The target is an SRPBCC domain-containing protein from Roseibium sp.

Target sequence, possibly a single domain: MTLEKSVSIAVTSNAVFNALTSPQEIVKHFPFEAVTSDCREDGEITFQGAVNGVPFTDYGRITRFEPGKAFAYRYWSTNHGTERRPENELEVRYEIVAGQDQTHLKVVQDRISSPDYFDMMNTAWDHLLGALKQNLESRS

Starting nanobody, numbered sequentially like the target: EVQLVESGGGLVQTGDSLRLSCAASGSIANFAIMAWFRQAPGKQRELVARVSNDDDIGYADFAKVRFTISRDTAKQTVYLQMSSLRPEDTAVYYCAVFLGFSIYWGQGTQVTVSS

This is the structural model for those sequences.
């Protein structure tokens, strides 16, 4: 199953791209404790965090890395309750288009395996993108 | 770090009621959906109930009549009121929070229903 969401953010396209791709920026906007990234197509990206002190890792492979324009990866998490296999991986794709006074961000999440997960993720993306917009716009 | 603290589980008799609680805290800045899942021995984890910030509620078919989910947004807490409990409700009950691309799971609370 595939979902799509869009938001307009009153910052530059490079600021949006950095917020999604830079390890130092990602930890400011998302509940991860550490991020490592090759910052290139076909490179690796990992996200580390903890729930109730129990560590987890998201293992990703970057499938698109176009500064200011696009970022995508396939990933699997130790916290998903599945075996680490290609059929259990999820995919996130970001598309960024610079406008006159704002940047348009589209997110596509693919490979969602159940209607219940799709419904919950669909709503959660709205709130995550709204918070990202607010955080980035408040820096100026 | 995300914290999801479940409580309220225990050993009860068939027909009893229990109220589960899950308090969320830490770096969960923008979650919109809190949910309860359960996992019985030898089975996959399954949705029980979910609630959004706008009180949009969903239930699994087995839970529709006997279970009630609610959310206290000010406390970042979700509740599951379980009534008319049956032995088949025996499971570990997990709190979950959905944050866009990711799901965060608590450690679970055991509910055991004896005949």
């Amino acid at each position: 199953m595939t979902l799509e969401k869009s938001v307009s953010i009153a910052v530059t396209s490079n600021a949006v791209f950095n917020a999604l791709t830079s390890p130092q920026e990602i930890v400011k906007h998302f509940p991860f404790e550490a991020v490592t990234s090759d910052c290139r197509e076909d490179g690796e990206i990992t996200f580390q965090g903890a729930v109730n002190g129990v560590p987890f890792t998201d293992y990703g492979r970057i499938t698109r890395f176009e500064p200011g324009k696009a970022f995508a990866y396939r990933y699997w998490s130790t916290n998903h309750g599945t075996e680490r296999r290609p059929e259990n991986e999820l995919e996130v794709r970001y598309e960024i288009v610079a406008g006159q006074d704002q940047t348009h961000l589209k997110v596509v999440q693919d490979r969602i395996s159940s209607p219940d997960y799709f419904d919950m993720m669909n709503t959660a993306w709205d709130h995550l993108l709204g918070a990202l917009k607010q955080n980035l716009e408040s820096r100026s | 770090e995300v914290q999801l603290v479940e409580s309220g589980g225990g050993l009860v008799q068939t027909g009893d009621s229990l109220r589960l609680s899950c308090a969320a805290s830490g770096s969960i800045a923008n979650f919109a959906i809190m949910a309860w899942f359960r996992q019985a021995p030898g089975k996959q984890r399954e949705l029980v109930a979910r609630v959004s910030n706008d009180d949009d509620i969903g239930y699994a078919d087995f839970a529709k009549v006997r279970f009630t989910i609610s959310r206290d947004t000010a406390k970042q807490t979700v509740y599951l009121q379980m009534s008319s409990l049956r032995p088949e409700d025996t499971a570990v009950y997990y709190c979950a929070v959905f944050l866009g691309f990711s799901i965060y799971w608590g450690q679970g609370t055991q509910v055991t229903v004896s005949s």

The structures and every effect on binding described here come from computer predictions, with nothing measured.

What happens when p.Gly100Glu adds an acid to the binder's CDR3?

Prediction: Binding is weaker. Gly100 only grazes the target around Trp125 and Leu128. Glutamate contacts both, reaches Phe30 and hydrogen-bonds to Tyr94, but placing a charge in such oily surroundings may cost more than it earns. Glycine stays.

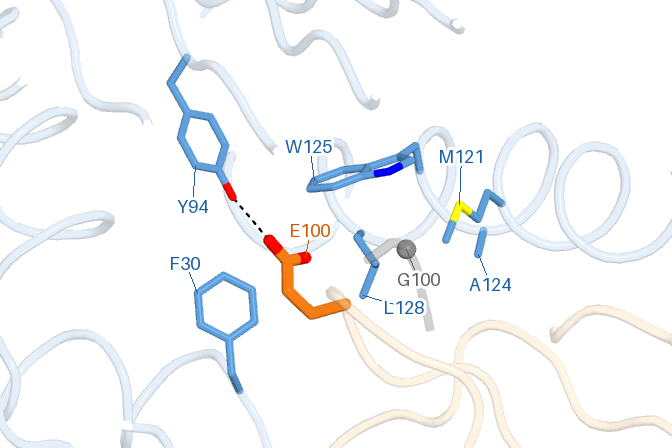
The p.Gly100Glu change (old side chain gray, new orange) near target Phe30, Tyr94, Trp125 and Leu128 (blue). Each close-up shows one of several predicted models, with close polar atoms joined by dashes; only those that persist from model to model count as bonds in the text.

How does p.Tyr104Asp, further along CDR3, fare?

Prediction: It weakens binding. The tyrosine rests against target Pro31, Val51 and Phe56, whereas aspartate reaches only Val51. A short, charged side chain is probably a poor cover for this nonpolar patch, and Tyr104 is kept.

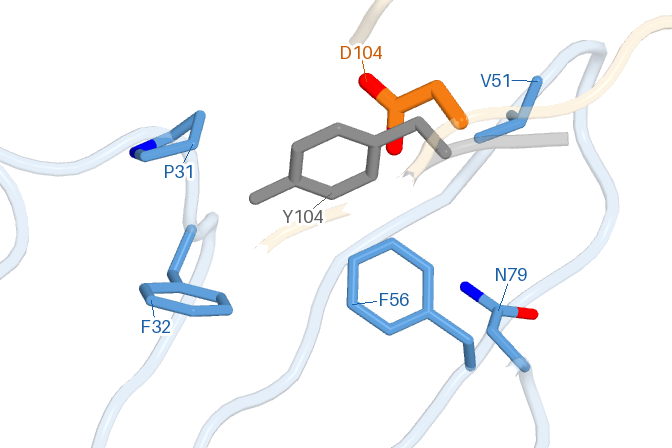
The p.Tyr104Asp change with target Pro31, Val51 and Phe56.

What does the CDR3 pair p.Leu99His + p.Phe101Arg do?

Prediction: Binding is stronger, and this becomes the running best. Phe101 sits among target Phe30, Phe32, Val92 and Trp125. Arginine keeps the last two, forms a salt bridge with Asp58 and hydrogen-bonds to Tyr73, suggesting that this aromatic pocket also has room for a charged tip. His99 retains leucine's contact with target Pro31, adding Leu128 and a hydrogen bond to the His29 backbone. The changes arrive together, so neither can claim the gain alone.

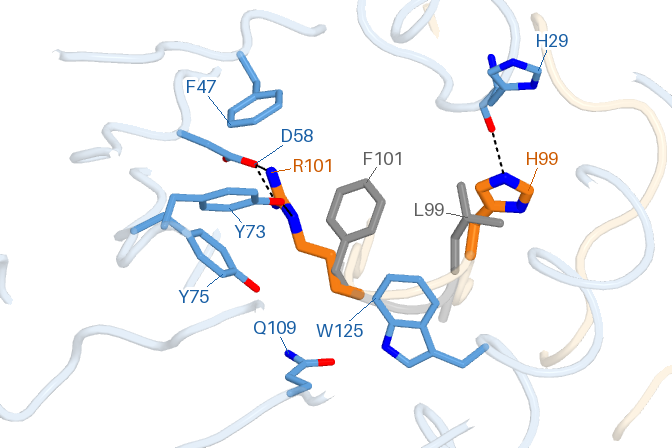
The p.Leu99His + p.Phe101Arg changes with target His29, Asp58, Tyr73 and Trp125.

Where does p.Arg101Tyr + p.Ile103Met, also in CDR3, take the design?

Prediction: Binding is much weaker. Tyr101 fits among the target's rings and still hydrogen-bonds to Tyr73, but the Asp58 salt bridge is gone. Met103 keeps target Tyr117 while losing isoleucine's contact with Met121 and the backbone hydrogen bond to Asn79. Either loss could matter, and both changes are dropped.

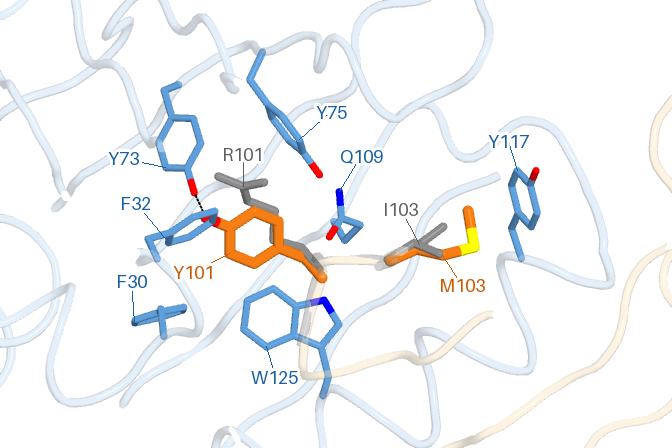
The p.Arg101Tyr + p.Ile103Met changes with target Phe30, Phe32, Tyr73 and Tyr117.

What about p.Ala32Leu in CDR1?

Prediction: Binding strengthens, and Leu32 joins the running best. Alanine touches target Ala124 and His127, yet leucine has no consistent partner here, so its own contacts don't explain the gain. The binder may settle differently against the target helix: its Ile33, Ala35 and Phe37 pick up Ala124, Met120 and Asp116 respectively, although other contacts lapse.

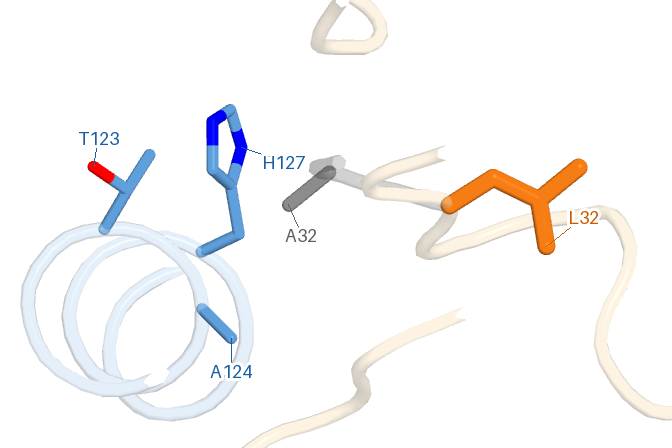
The p.Ala32Leu change with target Thr123, Ala124 and His127.

How do the CDR3 aromatics of p.His99Phe + p.Arg101Tyr compare?

Prediction: They give far weaker binding. Phe99 keeps target Pro31 and trades Leu128 for Phe32. Tyr101 makes broad nonpolar contact but lacks arginine's links to target Asp58 and Tyr73. The missing salt bridge is again a suspect, though the pair cannot isolate it. His99 and Arg101 remain.

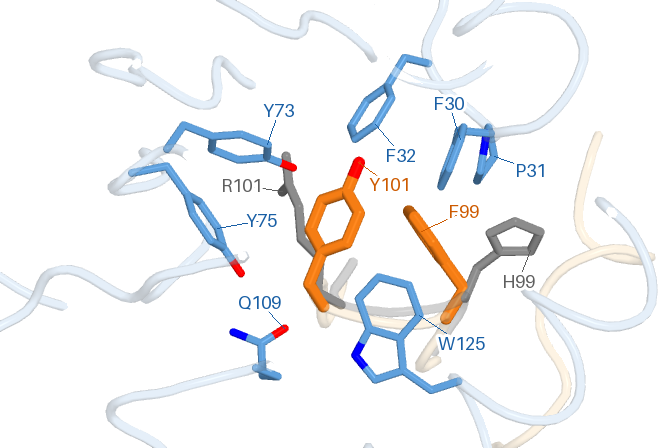
The p.His99Phe + p.Arg101Tyr changes with target Pro31, Phe32, Tyr73 and Tyr75.

What does p.Arg101Phe do by itself?

Prediction: Binding is far weaker, so arginine stays. The original phenylalanine nestles against target Phe30, Phe32, Tyr75 and Trp125, but can make neither the Asp58 salt bridge nor the Tyr73 hydrogen bond. This single change shows that Arg101 matters, most likely through those polar links.

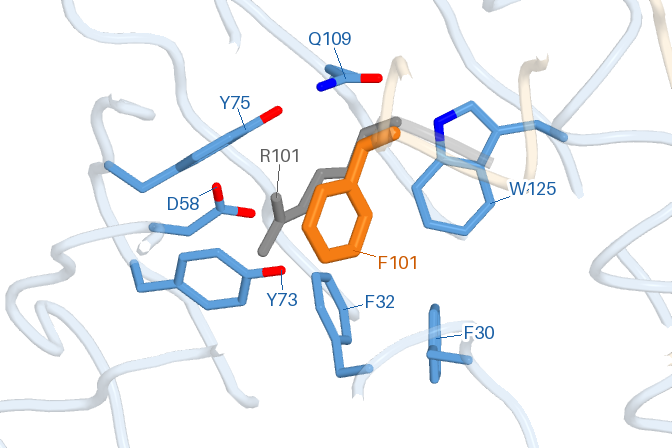
The p.Arg101Phe change with target Asp58, Tyr73, Tyr75 and Trp125.

What follows from p.Gly100Tyr in CDR3?

Prediction: Binding drops sharply. Instead of lying by target Trp125 and Leu128 as glycine does, tyrosine meets Pro31 and Phe56, and the binder shifts. Its framework Val2 loses backbone hydrogen bonds to target Ala50 and Asn52, and its Leu4 leaves Val51. The ring may be too bulky for the original arrangement, and the change is discarded.

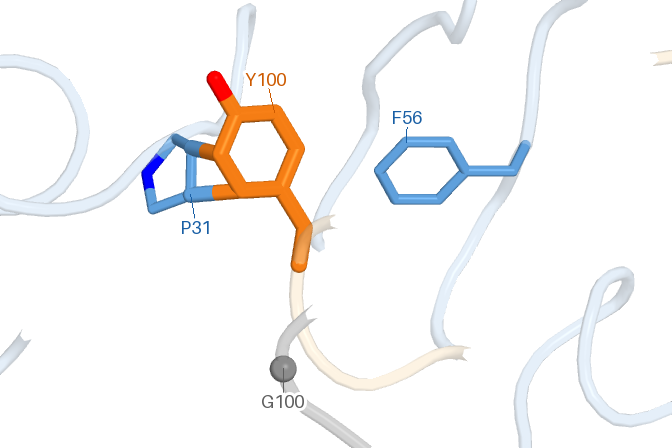
The p.Gly100Tyr change with target Pro31 and Phe56, the old binder overlaid on the new pose.

How does CDR1 take p.Ala35Leu?

Prediction: Binding is much weaker. Alanine sits against target Met120, while the leucine variant yields no reliable bound structure. Crowding is plausible, but there are no dependable contacts to confirm it. Ala35 is retained.

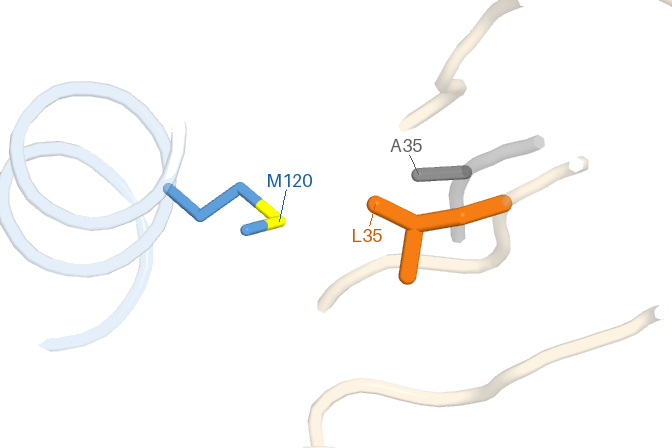
The p.Ala35Leu change with target Met120.

What comes of combining p.His99Arg + p.Gly100Tyr in CDR3?

Prediction: The pair weakens binding greatly and is set aside. Arg99 leaves histidine's partners, target Pro31 and Leu128, for Val51 and the Ala50 backbone. Tyr100 makes extensive contact, including target Phe30, Phe32 and Trp125, but the binder moves and again loses its Val2 and Leu4 links. More contact at one position need not improve the whole interface.

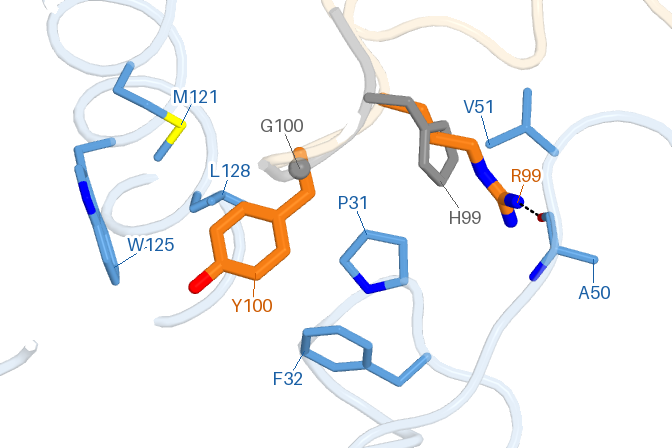
The p.His99Arg + p.Gly100Tyr changes with target Phe32, Ala50, Val51 and Trp125, the old binder overlaid on the new pose.

And p.Gly100Lys at that CDR3 position?

Prediction: Binding is about the same, so the running best keeps glycine. Lysine lies along target Pro31, Val51 and Phe56 and hydrogen-bonds to the Ala50 backbone. The binder shifts, losing the same framework links, while its Arg45 gains a salt bridge with target Asp116. Both also happen with tyrosine, so the shift alone cannot decide the outcome. Lysine's flexibility may help it compensate.

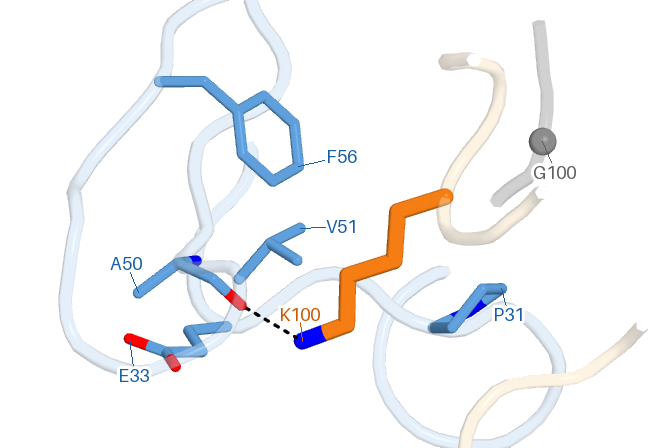
The p.Gly100Lys change with target Pro31, Ala50, Val51 and Phe56, the old binder overlaid on the new pose.

What is the effect of p.Phe98Leu + p.Ile103Leu in CDR3?

Prediction: Much weaker binding results. Both original residues touch target Tyr117 and Met121. Leu98 now meets Met120 and Ala124, and Leu103 meets Tyr117 and Met120 but loses the backbone hydrogen bond to Asn79. The binder shifts, and neither leucine reaches Met121. Shape seems to matter beyond oiliness, though the blame cannot be divided. Neither change is kept.

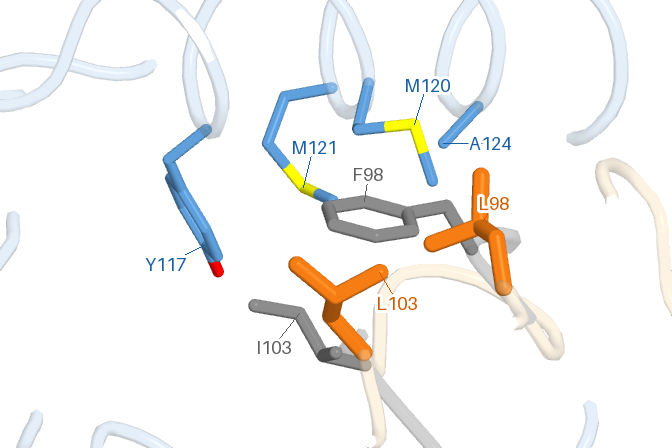
The p.Phe98Leu + p.Ile103Leu changes with target Tyr117, Met120, Met121 and Ala124.

What happens when p.Ser102Ala removes a CDR3 hydroxyl?

Prediction: Binding becomes stronger, and the running best takes on Ala102. Serine only brushes target Phe32, whereas alanine sits firmly against it. A methyl group probably suits the ring better than a hydroxyl that must shed water to approach it.

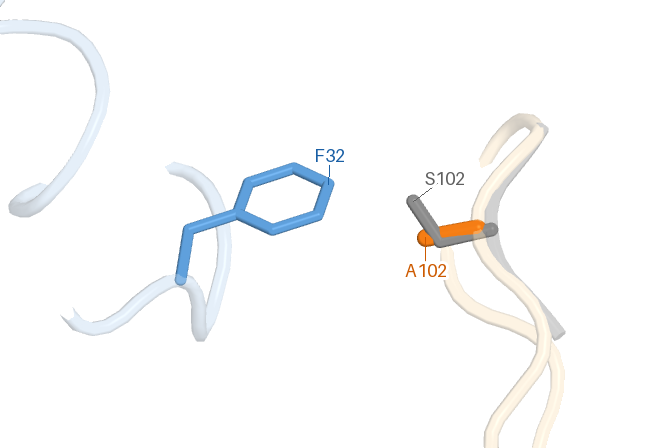
The p.Ser102Ala change with target Phe32.

How does p.Gly100Tyr behave with Ala102 in place?

Prediction: Binding is far weaker. In the running best, Gly100 makes a backbone hydrogen bond with target Ala124. Tyrosine gives that up for contacts including Phe30, Trp125 and Leu128, and the binder shifts, loosening its Glu1 and Val2 hydrogen bonds. Glycine stays.

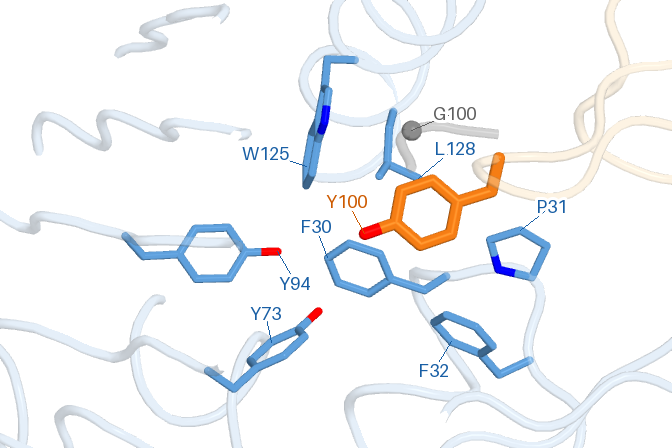
The p.Gly100Tyr change with target Phe30, Phe32, Trp125 and Leu128.

What does p.Ala35Asp do in CDR1?

Prediction: Binding is weaker, and alanine is kept. Aspartate still touches target Met120, but binder Ile33 loses that residue and binder Arg50 loses some contact with target Asp119. A charge beside an oily methionine is probably unwelcome, and, like leucine, aspartate is larger than alanine.

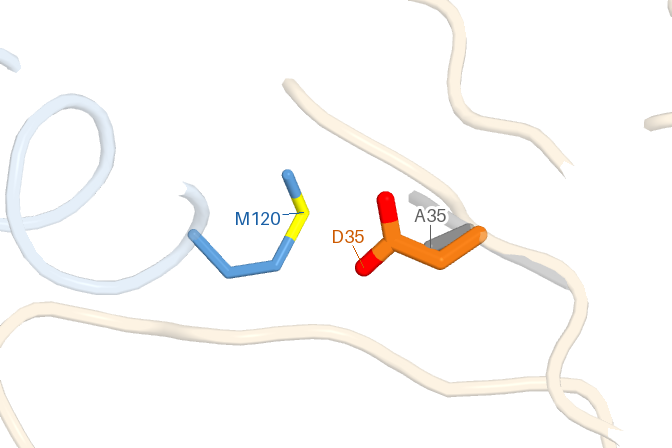
The p.Ala35Asp change with target Met120.

The best design overall carries p.Ala32Leu + p.Leu99His + p.Phe101Arg + p.Ser102Ala. It has a confidently modelled interface and far stronger predicted binding than the starting nanobody.

Its sequence: EVQLVESGGGLVQTGDSLRLSCAASGSIANFLIMAWFRQAPGKQRELVARVSNDDDIGYADFAKVRFTISRDTAKQTVYLQMSSLRPEDTAVYYCAVFHGRAIYWGQGTQVTVSS

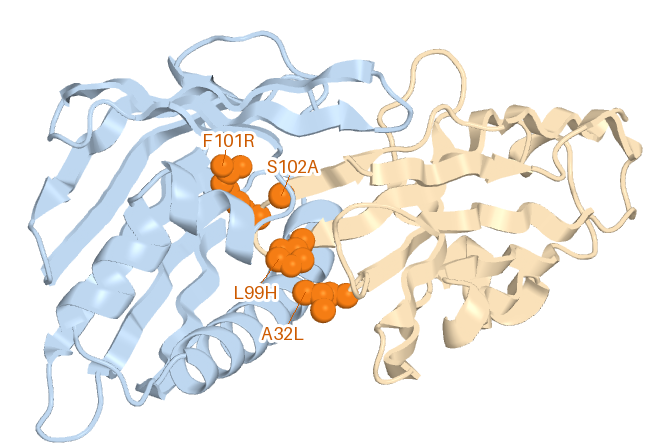
The final complex, with the target pale blue, the binder pale orange and the changed side chains as orange spheres.

So what does this target want? Most clearly, the predictions favor arginine at binder position 101, reaching past aromatic side chains to target Asp58 and Tyr73. Around it, they favor alanine at 102 against target Phe32, tyrosine at 104 over Pro31, Val51 and Phe56, and glycine at 100, where lysine merely ties.

Against the target helix bearing Tyr117, Met120 and Met121, they favor a small, neutral Ala35 in the binder, along with Phe98 and Ile103, though those two are tested only in paired changes, as is His99. Leu32 helps for unclear reasons. The best design also preserves the binder's N-terminal backbone bonds to target Ala50 and Asn52, and its Arg50 salt bridge with target Asp119.

The predictions argue against acids at binder positions 35, 100 and 104, leucine at 35, tyrosine at 100, and an aromatic ring in place of Arg101.